User: What chemical problem does this site on a Bacillaceae nuclear transport factor 2 family protein pose for a nanobody?

Reply: It mixes aromatic and aliphatic side chains with polar and charged ones, so a binder must cover oily surface while accommodating groups that would otherwise face water. Every structure and binding effect here is computed, not measured.

User: The target sequence is: MKVSNVSNLVRQYFTAYETKNKKTLDVLLSENFQFNSPVDDHINKKAYLQRCWPSSKHIQAYDIQNLLADGNEAVIRYECWLKSGTSYRNMEYFKIVGDKIEEIDVYFGYDLRKEFFSSAEGGNDG

The starting nanobody is: EVQLQASGGGLVQAGGSLRLSCAASRSDISIYTMGWYRQAPGKQRELVASIFPSGDTNYPDSVKGRFAISRDNAENTVYLQMNSLKPEDTAVYYCNTLSSIGIQFWGQGTQVTVSS

A model of the two together, with the target as the first chain:
Amino acid sequence: MKVSNVSNLVRQYFTAYETKNKKTLDVLLSENFQFNSPVDDHINKKAYLQRCWPSSKHIQAYDIQNLLADGNEAVIRYECWLKSGTSYRNMEYFKIVGDKIEEIDVYFGYDLRKEFFSSAEGGNDG
Amino acid sequence: EVQLQASGGGLVQAGGSLRLSCAASRSDISIYTMGWYRQAPGKQRELVASIFPSGDTNYPDSVKGRFAISRDNAENTVYLQMNSLKPEDTAVYYCNTLSSIGIQFWGQGTQVTVSS
């Protein structure tokens, strides 16, 4: 599989999140899809669509900083901007089988010195 | 955006108890990991309790056995029961959500002050 095809599939995945296109995401993910993150590990496609996909409504845009592909694998480094105006950084691993995404592993990149939640520092103490 | 409203802070004598509440709106919290954090002046924010969608909980040693997190998905609310409070528990307490893909939303802080 060419490196450019793997990179294109990964970019389409993030575009589906930006455009809230669940149908495109469903087509991109294999029926054997597995998702892993620090808070939700070894979940299948059905569970992923039920538990992870709803968060897409909060996303404004991805700023892809690096996308590195080798064979049928890719690693992406990005900043995600939320509709609230805050952001966070992640790295994600992708495995491609055929023309489908087979696995995603998510690694959270929070910087505790830099609060992406500036609204949480506001003065509502109720 | 998930809106979180923390409440229940106040002044309490050492050995006392407080119950903090974090009411959520604009999103169902059942799919998120919910957490309580605290920040004392001049210190970094630290986790004091988390509860996963499964119901599993996690606590640092400094509060284990004294603090208990719980959630009521029907009321879209998470709680922190704080018992046997010590002066070193004095801090601003924050609740948050954490999604499986890494999105966090934070509530406003509520001040807890424990007098000796």

Numbering runs sequentially along each chain, without an antibody scheme. Where does the nanobody sit?

Reply: Its CDR3 loop lies against target residues including F35, S55, L82, Y88 and F108, while CDR1 meets P54 and H58. Each step mutates the nanobody and is compared with the baseline, the best design so far.

User: In CDR3, S99 only grazes the target's V39, S55 and F108. Could S99→T weaken the interaction?

Reply: Unlikely; predicted binding stays similar, and the baseline stands. Threonine rests against target S55, but the pose shifts and binder F105 leaves target L82, perhaps cancelling any gain.

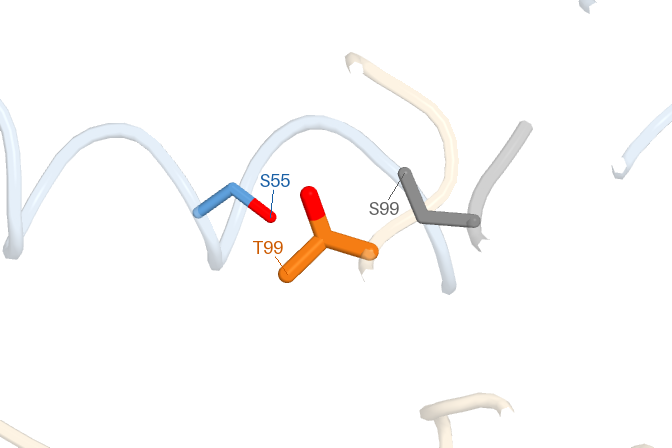
S99→T beside target S55, with the old side chain gray, the new one orange and target residues blue. Only one of the repeated predictions is pictured each time, with dashes for its possible hydrogen bonds; only those that persist from model to model count as bonds in the text.

User: CDR1's I31 rests on target P54. If I31→V and S99→R were adopted together, would they be worth keeping?

Reply: No, predicted binding declines. V31 meets target R51, while R99 makes only the faint contacts serine did. The pose shifts, costing binder Y32 its hydrogen bond to target H58 and binder I101 its contact with target F35. Either mutation could be responsible.

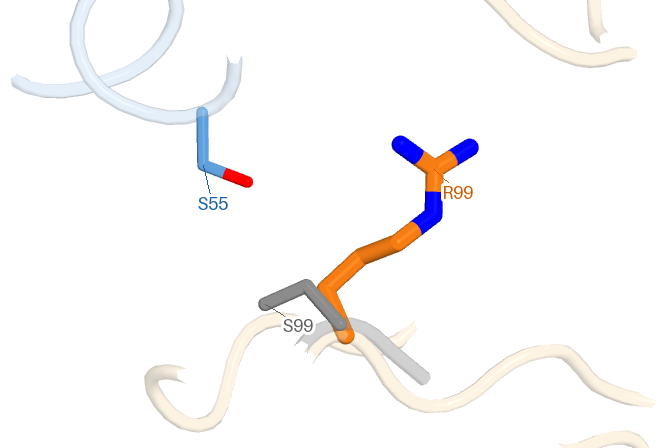
S99→R near target S55.

User: In CDR3, G102 brushes target Y88, N90 and F108, and I103 lies against S55, I59, L82 and Y88. Do G102→S and I103→L together strengthen or weaken the complex?

Reply: They are predicted to weaken it, and no reliable binding arrangement emerges. Glycine permits backbone shapes that serine resists, which might matter, but this pair cannot assign blame.

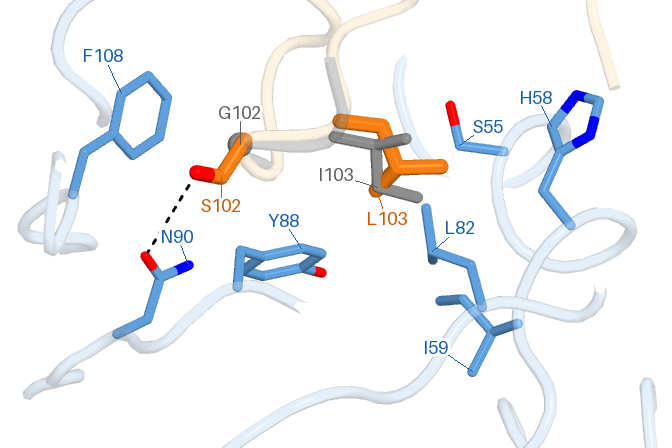
G102→S and I103→L among target residues including S55, L82, Y88 and N90.

User: CDR3's L98 touches target V39 and F108. I101 touches F35 and S55, with a backbone hydrogen bond to N90. Would ordering L98→I with I101→L give me a better binder?

Reply: Yes, a better predicted binder, and both enter the baseline. I98 adds target L112 to its contacts, while L101 meets Y17 and F35 and keeps the N90 bond. The pose shifts: framework Y37 and L47 gain hydrogen bonds to the target backbone at L112 and R113, though binder E1 loses its contacts. Moving the side-chain branches may improve the fit, but neither mutation earns separate credit.

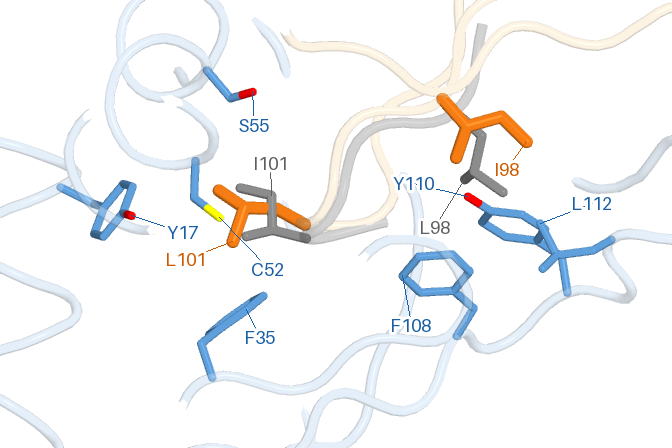
L98→I and I101→L with target residues including Y17, F35, F108 and L112.

User: CDR2's P53 leans on target R51. Would swapping the baseline for P53→I improve our hit?

Reply: Yes, a predicted improvement, so I53 is carried forward. It also leans on R51, and binder L101 gains target C52, while binder W106 leaves target E115. Isoleucine may better cover the hydrocarbon stem of the arginine.

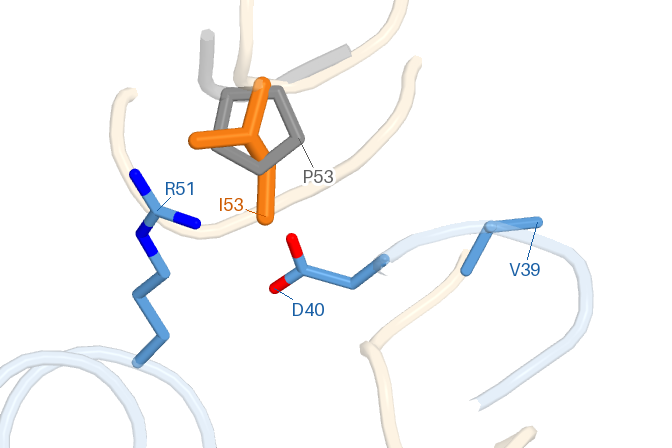
P53→I near target V39, D40 and R51.

User: L101 now contacts target Y17, F35, C52 and N90, while I103 contacts I59, L82 and Y88. Would L101→I with I103→P disrupt binding?

Reply: Yes, predicted binding is badly disrupted, with no dependable pose. Proline restricts the backbone and removes its hydrogen-bond donor. Since the starting design accommodates I101, proline is the likelier culprit, though it is not isolated.

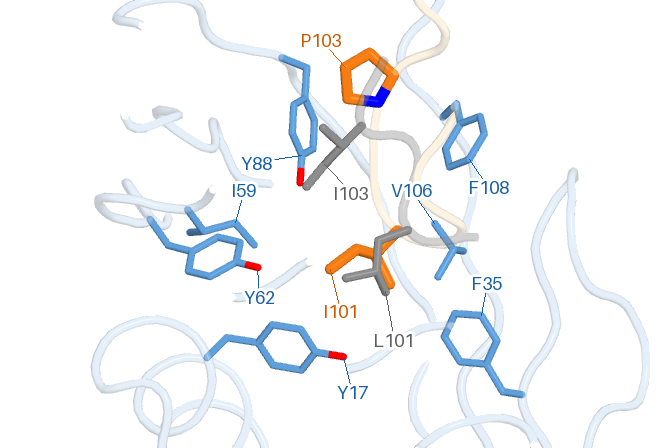
L101→I and I103→P with target residues including Y17, F35, I59 and Y88.

User: CDR3's F105 sits against target H58. Could F105→L weaken the interaction?

Reply: Yes, it likely weakens it greatly. Leucine still touches H58, and binder I103 gains target S55, so the contacts alone don't explain the drop. A flat aromatic ring may suit the histidine or support the loop better.

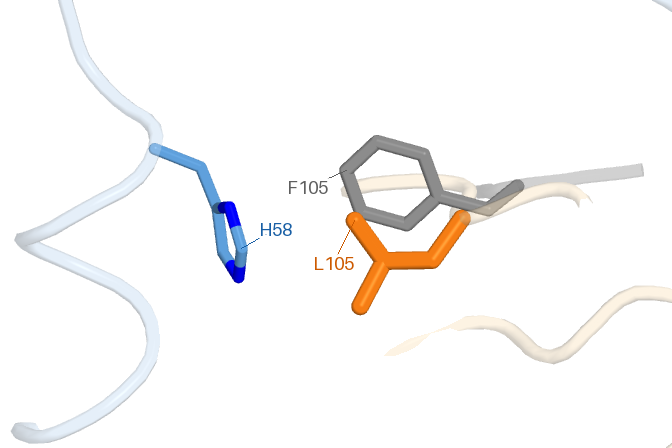
F105→L beside target H58.

User: If I53→D were adopted where isoleucine meets target R51, would it be worth keeping?

Reply: No, modelled binding declines. Aspartate forms a salt bridge with R51 but also approaches the negatively charged target D40. Repulsion and the cost of shedding water may outweigh the attraction.

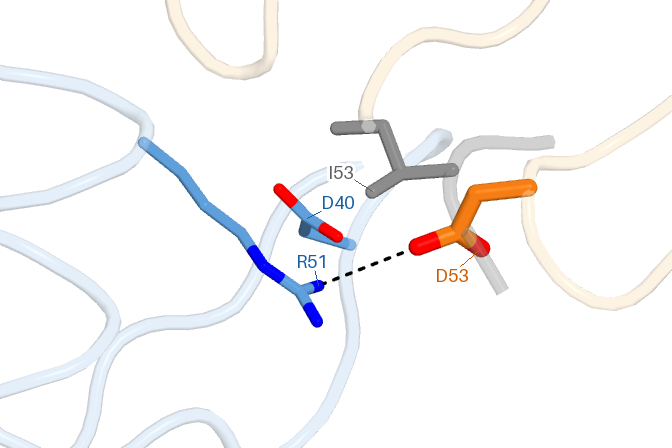
I53→D with target D40 and R51.

User: Does L101→N, replacing the leucine against target Y17, F35 and C52, strengthen or weaken the complex?

Reply: Neither, by prediction, so leucine stays. Asparagine gives up Y17 and F35, keeps C52 and the backbone bond to N90, and hydrogen-bonds to target S55. That polar contact, with extra packing by neighboring binder residues, may offset the loss.

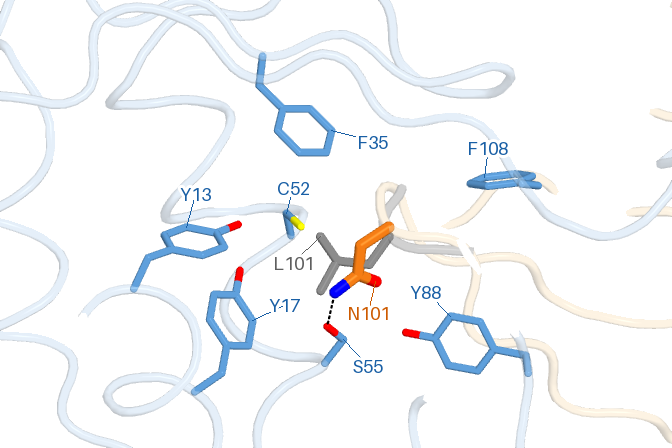
L101→N among target residues including Y17, F35, C52 and S55.

User: I31 now touches target R51 and P54, and F105 still meets H58. Would ordering I31→R with F105→V give me a better binder?

Reply: No, a far worse one is predicted. R31 brings positive charge against target R51, and V105 has no lasting target contact. The pose shifts, separating binder I53 from R51 and binder I98 from target V39. Both repulsion and the missing ring could contribute.

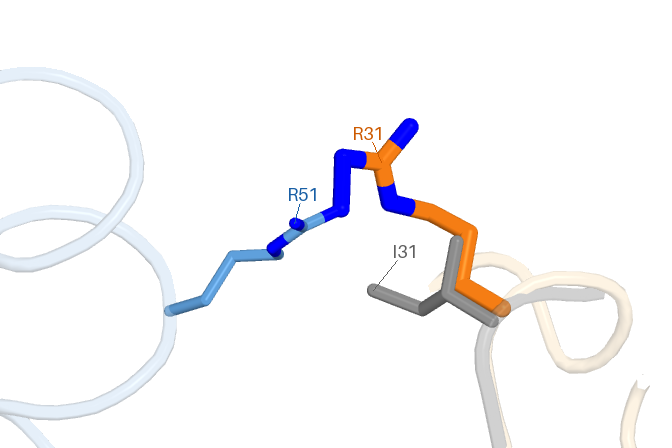
I31→R near target R51, with the old binder laid onto the new pose.

User: I103 lies against target I59, L82 and Y88. Would swapping the baseline for I103→L alone improve our hit?

Reply: Yes, an improvement in the model, and L103 joins the baseline. It keeps L82 and Y88 and trades I59 for S55. Branching farther from the backbone may fit this space better. This casts suspicion on G102→S in the earlier pair, although the baseline has since changed.

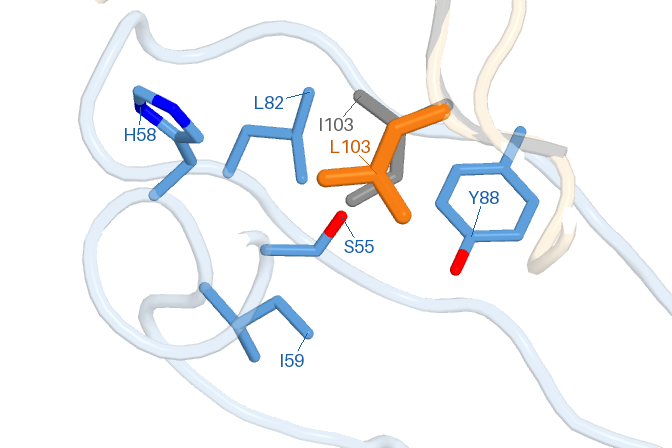
I103→L with target S55, H58, I59, L82 and Y88.

User: CDR2's F52 covers target V39. Would F52→M disrupt binding?

Reply: No, predicted binding looks undisturbed, and F52 stays. Methionine only skims target P38 and V39, suggesting that close packing here contributes little.

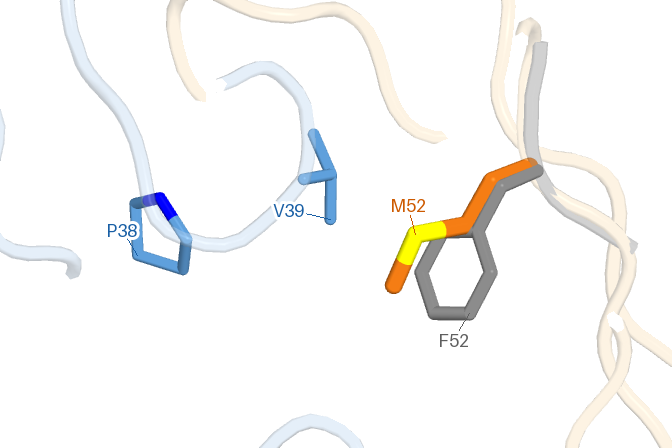
F52→M near target P38 and V39.

User: CDR1's Y32 now makes only glancing contact with target H58. Could Y32→F weaken the interaction?

Reply: Unlikely; it should stay similar, leaving the baseline unchanged. Phenylalanine has no persistent target contact, so the tyrosine hydroxyl appears dispensable in this pose.

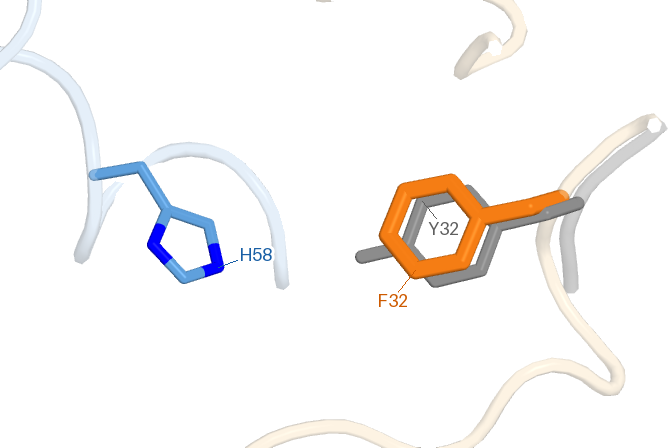
Y32→F near target H58.

User: If Y32→K were adopted at that same spot by target H58, would it be worth keeping?

Reply: No, predicted binding declines sharply, and the nanobody cannot be placed with confidence. Tyrosine's faint contact doesn't explain this. Since phenylalanine is tolerated, a ring may support the binder's loops, or the added charge may be unwelcome.

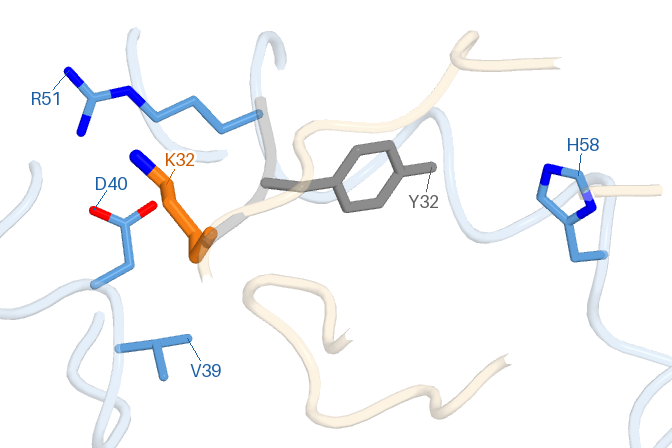
Y32→K with target V39, D40, R51 and H58.

User: S99 still only grazes target V39, S55 and F108. Does S99→L strengthen or weaken the complex?

Reply: It weakens it greatly in the prediction. Leucine reaches target S55 and binder L103 gains target H58, but binder I31 loses target P54. With threonine tolerated earlier and arginine part of an unfavorable pair, this position may have room only for small residues.

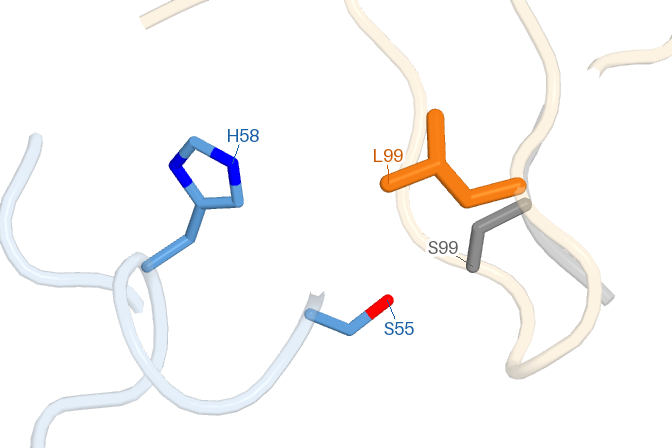
S99→L near target S55 and H58.

User: L101 contacts target Y17, F35 and C52 and bonds through its backbone to N90. Would ordering L101→P give me a better binder?

Reply: No, the predicted binder is much worse and has no trustworthy pose. Isoleucine, leucine and asparagine have each supported the N90 bond. Proline lacks a backbone NH and constrains the loop, so it may spoil that geometry.

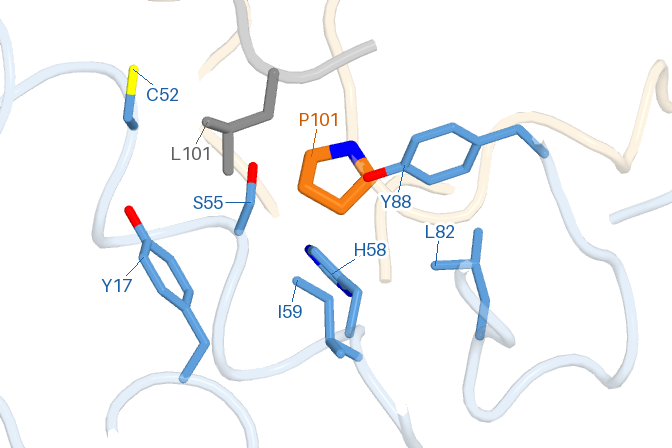
L101→P laid onto the earlier design's pose, near target residues including Y17, C52 and S55.

User: CDR3's S100 hydrogen-bonds to target D40 and, through its backbone, to S37. Would swapping the baseline for S100→K with L101→I, replacing the leucine by target Y17 and F35, improve our hit?

Reply: No, a large predicted setback, with no convincing pose. Lysine could in principle pair with D40, but may be too long for serine's place. L101→I also appears in another strongly unfavorable pair, so it cannot be cleared.

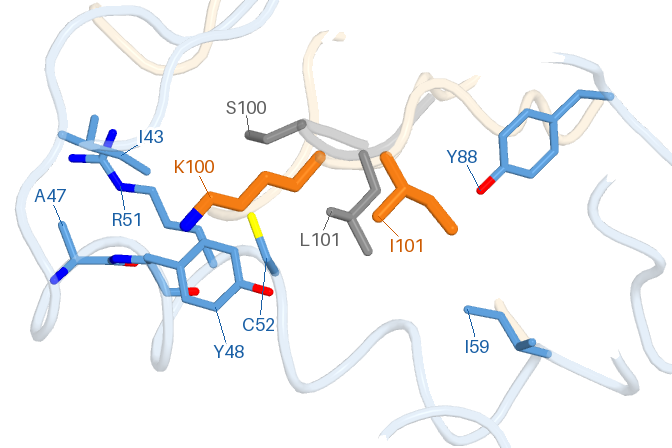
S100→K and L101→I laid onto the earlier design's pose, near target residues including Y48, R51, C52 and Y88.

User: Which design comes out best?

Reply: The one carrying P53→I, L98→I, I101→L and I103→L. It is predicted to bind far better than the start, with a confidently modelled interface.

Its sequence is: EVQLQASGGGLVQAGGSLRLSCAASRSDISIYTMGWYRQAPGKQRELVASIFISGDTNYPDSVKGRFAISRDNAENTVYLQMNSLKPEDTAVYYCNTISSLGLQFWGQGTQVTVSS

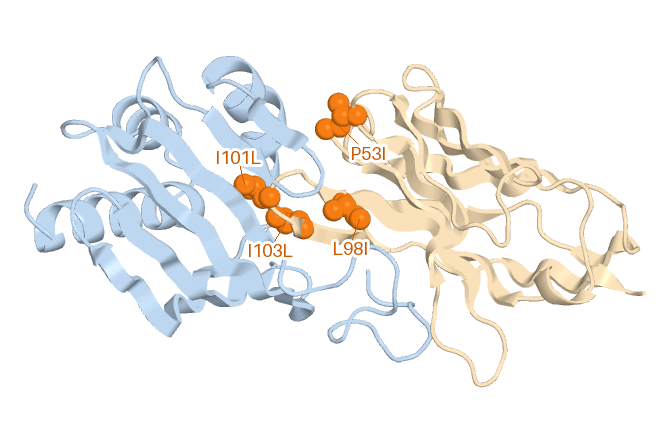
The whole final complex, with the target pale blue, the binder pale orange and side chains differing from the start as orange spheres.

User: What does this target want from a binder?

Reply: The predictions favor a closely fitted, largely hydrophobic CDR3. Binder I98 meets target V39, F108 and L112; L101 meets Y17, F35 and C52; and L103 meets S55, L82 and Y88. Position 105 favors phenylalanine against target H58. Binder S100, L101 and G102 add backbone hydrogen bonds to target S37, N90 and Y110. Asparagine can serve at 101, apparently by bonding to target S55.

Elsewhere, the predictions favor binder I53 against target R51, a small residue at 99 and an aromatic ring at 32, while 52 tolerates methionine. They disfavor proline at 101, leucine at 99 or 105, lysine at 32 and aspartate at 53. Evidence from paired mutations, which is less certain, also cautions against arginine at 31, lysine at 100, serine at 102 and proline at 103.